# Tuning an antibody Fv against Xenopus Cryptochrome DASH

The antibody Fv in this series covered a mixed surface on the photolyase/cryptochrome alpha/beta domain of Cryptochrome DASH from Xenopus laevis. On one side, a helix rich in lysine and arginine ran into a loop with exposed backbone. On the other, valines and leucines from neighbouring strands and a second helix formed a nonpolar patch.

Target sequence: RVIICLLRNDLRLHDNEVLHWAHRNADQIVPLYCFDPRHYVGTHYFNFPKTGPHRLKFLLESVRDLRITLKKKGSNLLLRRGKPEEVIEDLVKQLGNVSAVTLHEEATKEETDVESAVKQACTRLGIKYQTFWGSTL

Starting Fv: VH: QVQLVQSGAEVKKPGASVKVSCKASGYNFTLNNMHWVRQAPGQGLEWMGRINLFLDIIKYAPRLQDRVTMTRDTSTSTVYMELSSLRSEDTAVYYCARQSLFQIRDFYWGQGTTVTVSS VL: DVVMTQSPLSLPVTLGQPASISCKSSQSLVDDLGFSHLNWFQQRPGQSPRRLIYEVSNRSSGVPDRFSGSGSGTDFTLKISRVEAEDVGVYYCMQDHQDPDTFGQGTRLEIK

Backbone model:
């Protein structure tokens, strides 16, 4: 059994409930980070990017540090570009043995929309959708 | 526990082909690189290539790329290595090896398949 | 191809004493994330190889802590803190930074 762990704003791994739950409930875990293009485009009025170059660089450095930390723990990090719900659907079909998708719940509308889309994808695919509040204790 | 079971020993004449199988048992088959490595008698290890079963990407050692073909059958959790136009210097033990992509402390080898090429 | 050079090629060791094997690569093995792609394998007589160390210093599953690896860039070392009888065999370093993966010539460890 495989569990996909969608990591978003929980780029720190200390006491991560998502990873702990996944480790106890799967033979293998796939930690996943999606670079969602919706977070990097500007408003439709001006086509300005939402993220400046320095903020994108910080994000990329943070994702790099997350992968390093996961590898030191004997795991890894899958990086994908795309909408999380679409990436997850493709992975579930490709792997054929996914039992759950797990993630932390977020409060913003953009993240709540992602959560709803991922949940709908899990329902269509017949896999469990497991969430936890907060990336910290 | 996790096993890689390879097909049995083969004796071949120069110019023939050999196809060695490696059946994986255990956990998720597609979350691995599967390598092929050979060892001529009394010699060291030579990497022949790998299949990334997750990305479906195959890489061959340049020395062998014109003669080696690696394939997979997901329904039986089996990978294959076929080497054509055999020469006496292809006499070796052929190993498959499983490198886990997401449990990176795990790396396992099959028992080896002896291929003897003689006239 | 990245050339991997081991020394010594033959290593007689007294039981219970430390052993050290050197491996030098013809090119840096460091990736964009700062990991060095240097591995160590052990092959006991008549057996398949077994990975001992990956990414310079990390022990694979089931490998005893008397095995350790160190190094950076192009110079790497495998150490056995206290050699046991079961450690007899051939040790290979291997890089998987650039295709094709390449092995060192091997170091034969024997108890004298």
């Amino acid at each position: 059994r495989v569990i996909i762990c969608l990591l978003r704003n929980d780029l720190r791994l200390h006491d991560n409930e998502v990873l702990h739950w996944a480790h106890r409930n799967a033979d293998q875990i796939v930690p996943l980070y999606c670079f969602d293009p919706r977070h990097y485009v500007g408003t439709h009025y001006f086509n300005f990017p939402k993220t400046g170059p320095h903020r994108l660089k910080f994000l990329l450095e943070s994702v790099r540090d997350l992968r390093i930390t996961l590898k030191k723990k004997g795991s890894n990090l899958l990086l994908r570009r795309g909408k999380p719900e679409e990436v997850i659907e493709d992975l579930v079909k490709q792997l054929g043995n996914v039992s759950a998708v797990t993630l932390h719940e977020e409060a913003t509308k953009e993240e709540t929309d992602v959560e709803s889309a991922v949940k709908q994808a899990c329902t269509r695919l017949g896999i469990k959708y497991q969430t936890f509040w907060g990336s910290t204790l | 526990q996790v096993q890689l079971v390879q097909s049995g020993a083969e004796v071949k004449k120069p110019g023939a082909s050999v196809k060695v199988s490696c059946k994986a048992s255990g956990y998720n088959f597609t979350l691995n690189n599967m390598h092929w490595v050979r060892q001529a008698p009394g010699q060291g290890l030579e990497w022949m290539g790998r299949i990334n079963l997750f990305l479906d990407i195959i890489k061959y050692a340049p020395r062998l790329q014109d003669r080696v073909t690696m394939t997979r059958d997901t329904s039986t959790s089996t990978v294959y290595m076929e080497l054509s136009s055999l020469r006496s210097e292809d006499t070796a033990v052929y190993y498959c090896a499983r490198q886990s992509l997401f449990q990176i402390r795990d790396f396992y080898w099959g028992q080896g398949t002896t291929v003897t090429v003689s006239s | 191809d990245v050339v991997m050079t081991q020394s010594p090629l033959s290593l007689p060791v007294t039981l219970g004493q430390p052993a050290s094997i050197s491996c030098k690569s013809s090119q840096s093995l460091v990736d964009d994330l700062g990991f060095s792609h240097l591995n160590w394998f052990q092959q006991r007589p008549g057996q398949s190889p077994r990975r001992l160390i990956y990414e310079v210093s990390n022990r694979s599953s089931g490998v005893p802590d008397r095995f350790s690896g160190s190094g950076s860039g192009t110079d790497f070392t495998l150490k056995i803190s206290r050699v046991e009888a079961e450690d007899v065999g051939v040790y290979y370093c291997m890089q998987d930074h650039q295709d094709p993966d390449t092995f060192g010539q091997g170091t034969r460890l024997e108890i004298k």

Residues are numbered sequentially along each chain, not by an antibody numbering scheme. In the starting design, heavy-chain residues 101 to 105 of CDR-H3 lay at the centre, around the target loop from G74 to N76. CDR-H1 and CDR-H2 covered the patch around target V30, L78 and L95, while the light chain met the basic helix from R64 to K71.

All structures here were predicted, and the effect of each substitution was inferred from those predictions rather than measured.

## Design 1: heavy-chain F54T+L55Y

Heavy-chain F54T+L55Y was expected to hurt badly relative to the starting design. In CDR-H2, F54 had rested against target L78, L91, Q94 and L95, while L55 only grazed target R80. The variant could not be placed reliably on the target. Threonine may have been too small and polar for the leucine patch, but neither substitution was tested alone.

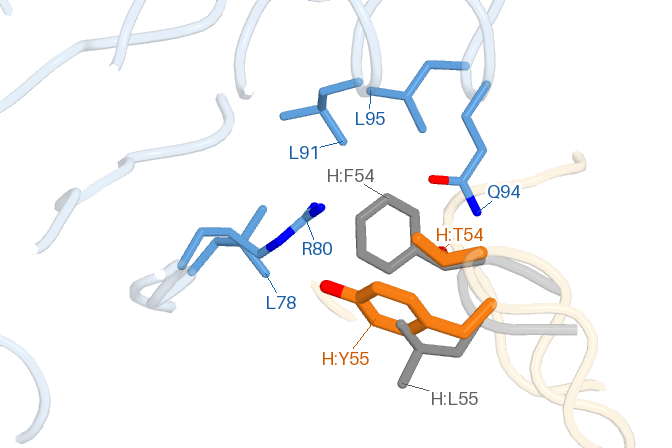
Heavy-chain F54T+L55Y near target L78, R80, L91, Q94 and L95, with old side chains gray, new ones orange and target residues blue. Here and below, any dashes link polar atoms that lie close in one sampled model; the text follows the consensus of the predictions, so the two can differ.

## Design 2: heavy-chain F54L

Heavy-chain F54L was expected to help. Leucine kept the contact with target L78 and the backbone hydrogen bond to target Q94, but gave up the ring's packing against L91, Q94 and L95. A smaller hydrophobic side chain may simply have fitted more comfortably, even though it touched less. This became the best design so far, and F54L was carried forward.

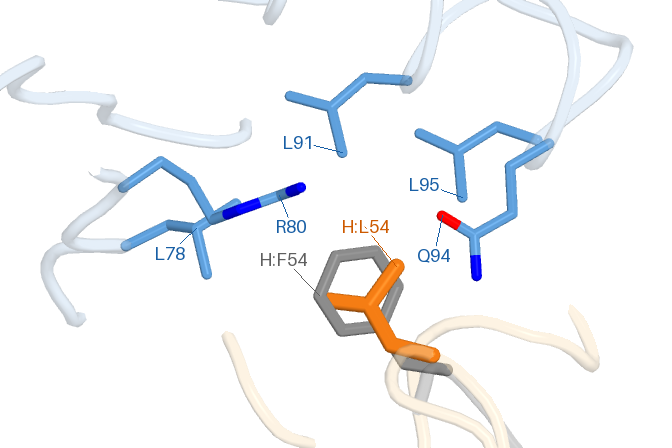
Heavy-chain F54L beside target L78, L91, Q94 and L95.

## Design 3: light-chain F35W

Light-chain F35W was expected to hurt, though with some doubt. In CDR-L1, F35 lay against I68 and K71 of the target's basic helix. Tryptophan kept both and reached target K72, but heavy-chain N28 and L31 lost contact with target V2. The larger ring may have shifted the whole Fv, and it was not kept.

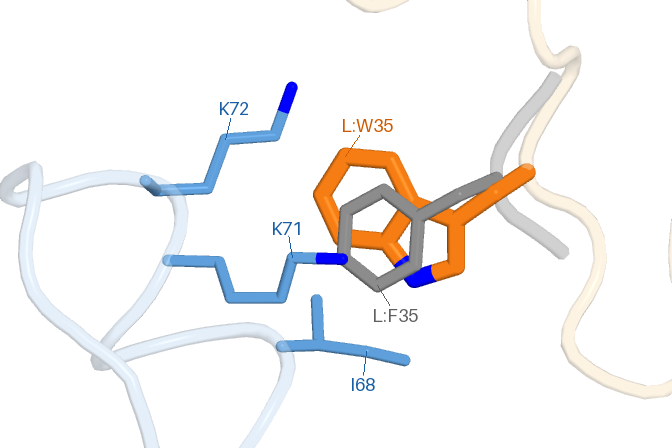
Light-chain F35W against target I68, K71 and K72.

## Design 4: heavy-chain I104D + light-chain F35Y

Together, heavy-chain I104D + light-chain F35Y were expected to hurt severely. Heavy-chain I104 had nestled against target K71, G74 and S75, pairing its backbone with that of G74, and light-chain F35 had also leaned on K71. No dependable arrangement emerged for the variant. Burying a charged aspartate was a plausible cost, although the tyrosine's share could not be separated.

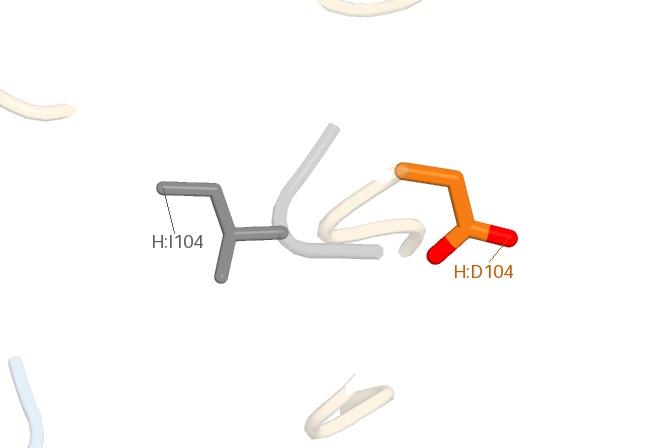
Heavy-chain I104D, with the old binder laid onto the new pose and no target residue close enough to draw.

## Design 5: heavy-chain T30V+Q103T

Heavy-chain T30V+Q103T was expected to hurt slightly. In CDR-H1, valine touched target L95 just as threonine had. In CDR-H3, Q103 had hydrogen-bonded to the backbone of target D27 and rested on target Q28, whereas the shorter threonine only brushed Q28 and G74. The missing bond may explain the small setback, but the pairing left that unproven.

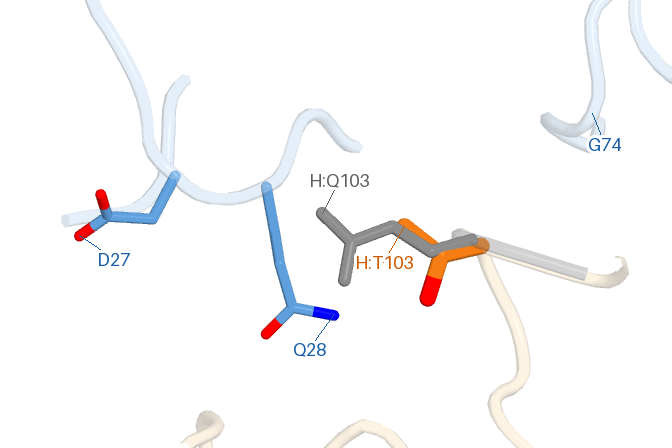
Heavy-chain Q103T with target D27, Q28 and G74.

## Design 6: heavy-chain R105D + light-chain D101Y

The combination heavy-chain R105D + light-chain D101Y was expected to hurt greatly. Heavy-chain R105 had donated hydrogen bonds to the backbone of target K72 and K73 and lain against G74. Aspartate made no lasting contact, and heavy-chain Q103 also lost its bond to target D27. Light-chain position 101, in CDR-L3, had no consistent contact before or after, so suspicion fell on the lost arginine.

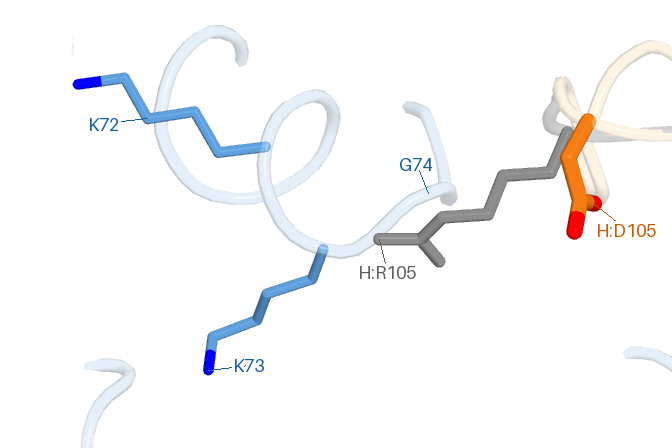
Heavy-chain R105D near target K72, K73 and G74.

## Design 7: light-chain F35R

Light-chain F35R was expected to hurt. Arginine still lay along target I68 and K71 and added a hydrogen bond to the I68 backbone, but it brought a positive charge close to K71. Repulsion on an already basic helix probably outweighed the new bond. Phenylalanine stayed.

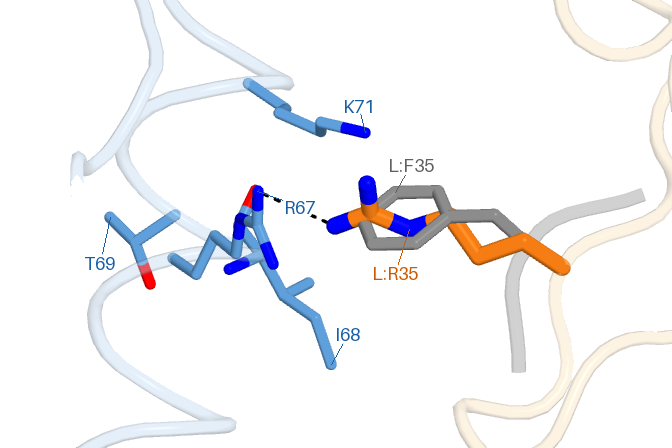
Light-chain F35R beside target R67, I68, T69 and K71.

## Design 8: heavy-chain R105D

On its own, heavy-chain R105D was expected to hurt badly. No reliable complex was predicted, so this substitution was damaging even without its partner from design 6. Target K72 and K73 end a helix, where exposed backbone carbonyls favor a positive hydrogen-bond donor. Arginine likely capped that end, which a negative aspartate could not do.

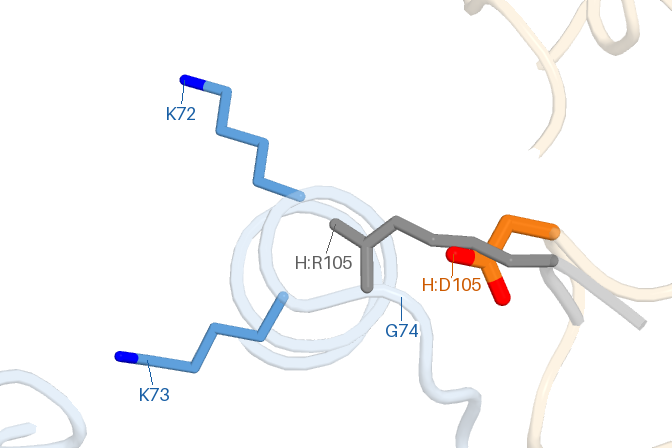
The single heavy-chain substitution R105D with target K72, K73 and G74.

## Design 9: heavy-chain L53H

Heavy-chain L53H was expected to make little difference. Both leucine and histidine at this CDR-H2 position only skimmed target Q94, suggesting a tolerant spot on the rim. Heavy-chain Y27 gained contacts with target V2 and D27 without evident benefit, and the best design so far remained the one with F54L alone.

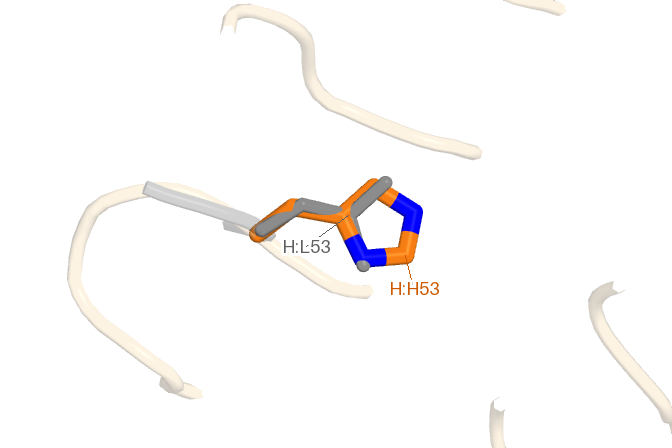
Heavy-chain L53H, with no target residue near enough to be drawn.

## Design 10: heavy-chain L31T

Heavy-chain L31T was expected neither to help nor to hurt. This CDR-H1 leucine had covered target V2, Q28, V30 and L95. Threonine touched only Q28 but hydrogen-bonded to it, as heavy-chain N28 now did too, while heavy-chain L54 lost its bond to target Q94. The polar gains apparently balanced the losses, and leucine was retained.

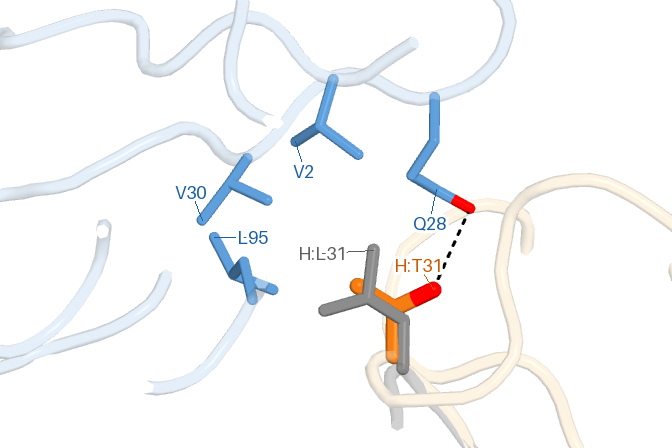
Heavy-chain L31T among target V2, Q28, V30 and L95.

## Design 11: heavy-chain L54Q

Heavy-chain L54Q was expected to hurt severely. Leucine had sat against target L78, and with glutamine the Fv had no trustworthy placement. Since the two side chains are broadly similar in size, polarity was the likelier problem. That reading also fitted design 1, which had put threonine on this nonpolar patch.

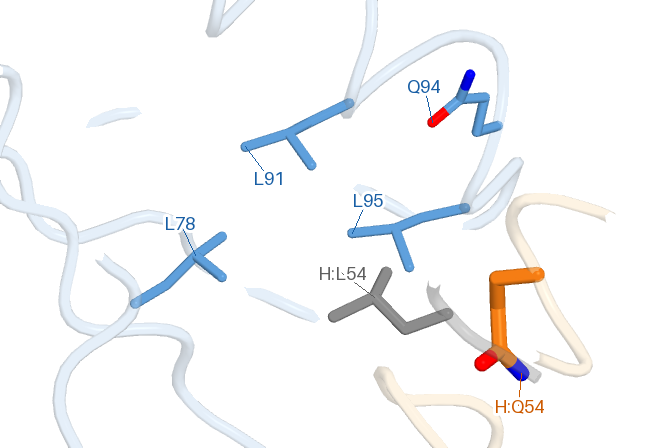
Heavy-chain L54Q near target L78, L91, Q94 and L95.

## Design 12: heavy-chain Q103N

No real change was expected from heavy-chain Q103N. Asparagine lost the packing against target Q28 but preserved the hydrogen bond to the backbone of target D27. The amide donor thus seemed to matter more than side-chain length. Glutamine remained in place.

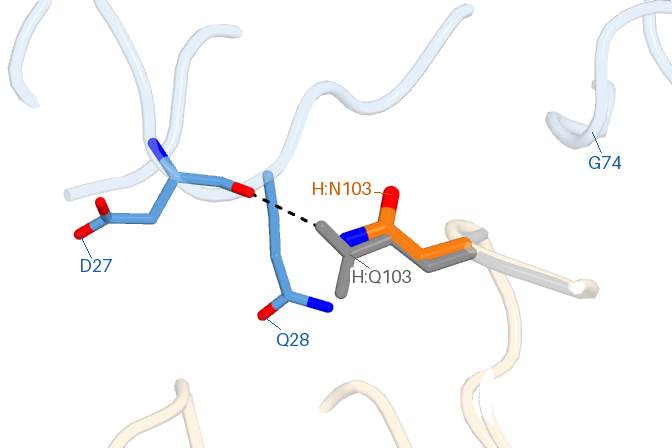
Heavy-chain Q103N with target D27, Q28 and G74.

## Design 13: heavy-chain I104S

Heavy-chain I104S was expected to hurt greatly. Isoleucine had filled the space beside target K71, G74 and S75, and the serine variant could not be positioned with confidence. Serine could in principle make the same backbone bond to G74, so the loss of nonpolar bulk was the probable cause.

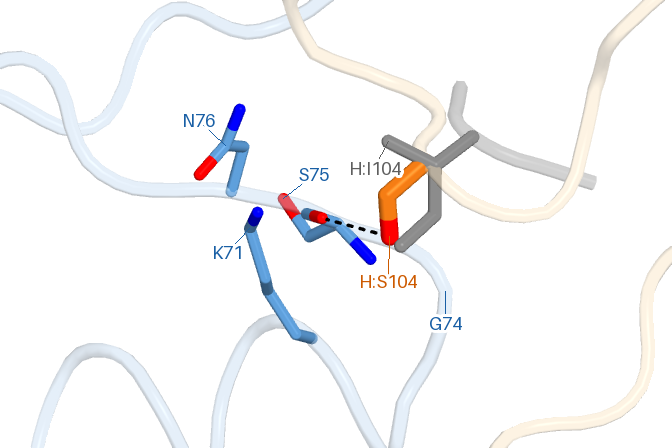
Heavy-chain I104S beside target K71, G74, S75 and N76.

## Design 14: heavy-chain N32H

Heavy-chain N32H was tentatively expected to hurt. Neither side chain at this CDR-H1 position held a contact with the target, so direct interactions offered no explanation. Heavy-chain L54 and R105 lost hydrogen bonds to target Q94 and K72, respectively, hinting that the larger histidine disturbed neighbouring loops. It was dropped.

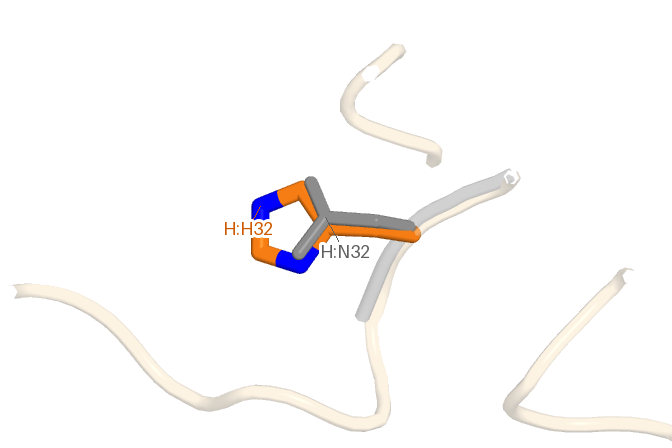
Heavy-chain N32H, with no target residue within drawing range.

## Design 15: heavy-chain T30K + light-chain D32E

Together, heavy-chain T30K + light-chain D32E were expected to help slightly. Where threonine had touched target L95, the longer lysine lay against target Q94 and hydrogen-bonded to its backbone. Light-chain E32 only grazed target R64, as aspartate had, while light-chain L33 gained contact with target I68. Either substitution could have contributed, and both joined F54L in the best design so far.

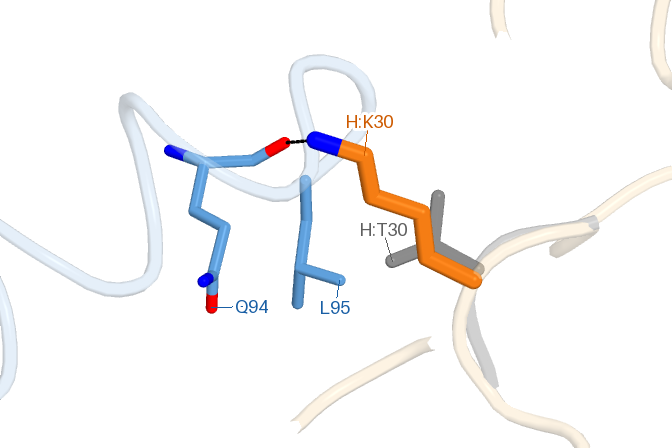
Heavy-chain T30K next to target Q94 and L95.

## Design 16: heavy-chain Q103D + light-chain L33F

Heavy-chain Q103D + light-chain L33F was expected to hurt. Aspartate exchanged the bond to the target D27 backbone for one to target Q28. In CDR-L1, phenylalanine kept leucine's contacts with target R64 and R67 but not I68. Heavy-chain K30 also lost its bond to target Q94, and heavy-chain L54 left target L78. This design alone could not apportion the cost.

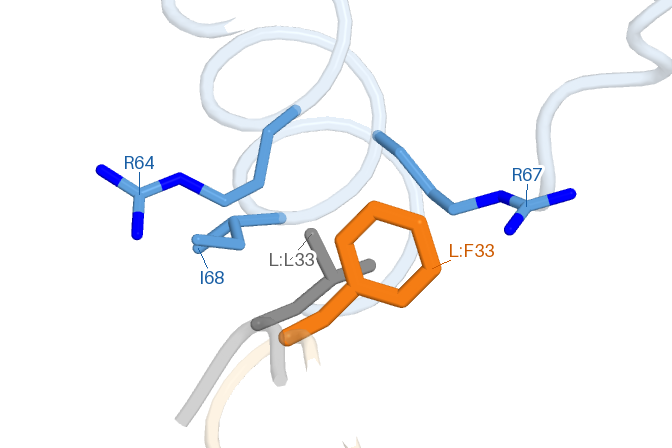
Light-chain L33F against target R64, R67 and I68.

## Design 17: heavy-chain Q103D

Taken alone, heavy-chain Q103D was expected to hurt badly. Aspartate again bonded to target Q28 instead of the D27 backbone, and heavy-chain L54 again lost target L78. Unlike glutamine or asparagine, a charged aspartate side chain cannot donate a hydrogen bond, and it may also have been repelled by acidic D27. Light-chain L33F seemed to have softened the damage in design 16, for reasons the contacts left unclear.

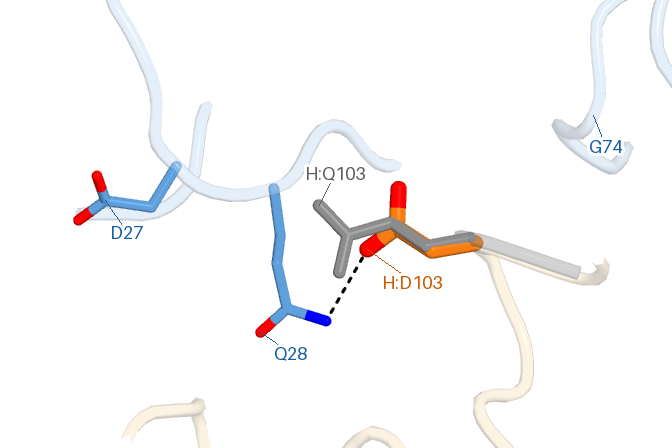
Heavy-chain Q103D with target D27, Q28 and G74.

## Design 18: heavy-chain L55E

Heavy-chain L55E was expected to help. Leucine at this CDR-H2 position had hardly reached target R80, whereas glutamate formed a salt bridge with it. No other contacts changed, so the charge pair was the likely source of the gain. L55E was added to the best design so far.

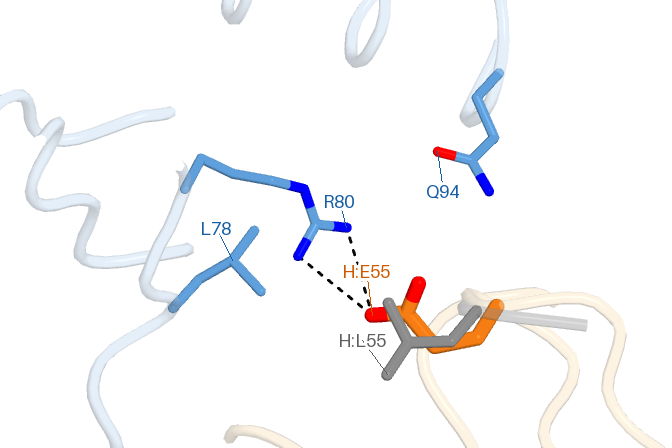
Heavy-chain L55E near target L78, R80 and Q94.

## Design 19: heavy-chain I104T

Heavy-chain I104T was expected to hurt slightly. Threonine kept the backbone pairing with target G74 and replaced isoleucine's packing with hydrogen bonds to the G74 and S75 backbone and a contact with N76. Being branched like isoleucine, it may have preserved a shape that serine could not. Isoleucine was retained.

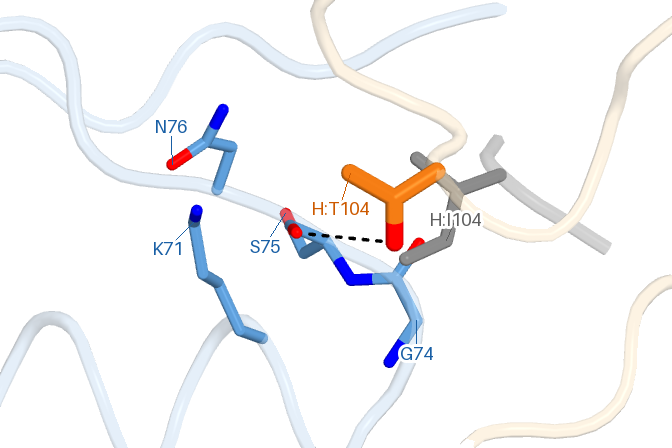
Heavy-chain I104T beside target K71, G74, S75 and N76.

## The final design

The best overall was design 18, carrying heavy-chain T30K+F54L+L55E and light-chain D32E. Together these substitutions were expected to help greatly relative to the starting Fv, and the interface was predicted with confidence.

Final Fv: VH: QVQLVQSGAEVKKPGASVKVSCKASGYNFKLNNMHWVRQAPGQGLEWMGRINLLEDIIKYAPRLQDRVTMTRDTSTSTVYMELSSLRSEDTAVYYCARQSLFQIRDFYWGQGTTVTVSS VL: DVVMTQSPLSLPVTLGQPASISCKSSQSLVDELGFSHLNWFQQRPGQSPRRLIYEVSNRSSGVPDRFSGSGSGTDFTLKISRVEAEDVGVYYCMQDHQDPDTFGQGTRLEIK

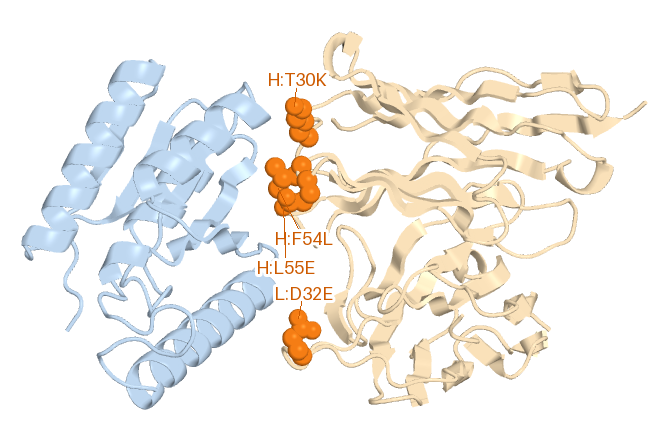
The final complex, with the target pale blue, the binder pale orange and side chains that differ from the start as orange spheres.

## What this target wants from a binder

The predictions favored a firmly anchored heavy-chain CDR-H3: an amide at 103 for the target D27 backbone, a branched, preferably nonpolar side chain at 104 against target K71 and G74, and arginine at 105 for the backbone of target K72 and K73. Heavy-chain L101 and F102 also engaged the target around N76 but were never varied.

Around that centre, they favored leucine over phenylalanine at heavy-chain 54 against target L78, and glutamate at heavy-chain 55 opposite target R80. On the basic helix, phenylalanine fared best at light-chain 35, beside the unvaried salt bridge from light-chain E55 to target K71. Heavy-chain K30 and light-chain E32 offered a small joint benefit, while heavy-chain 31 and 53 each tolerated a polar replacement.

The predictions argued against aspartate at heavy-chain 103 or 105, serine at heavy-chain 104, polar side chains at heavy-chain 54, and positive charge or, less certainly, a larger ring at light-chain 35. Matching the local shape and charge was a better guide than adding contacts.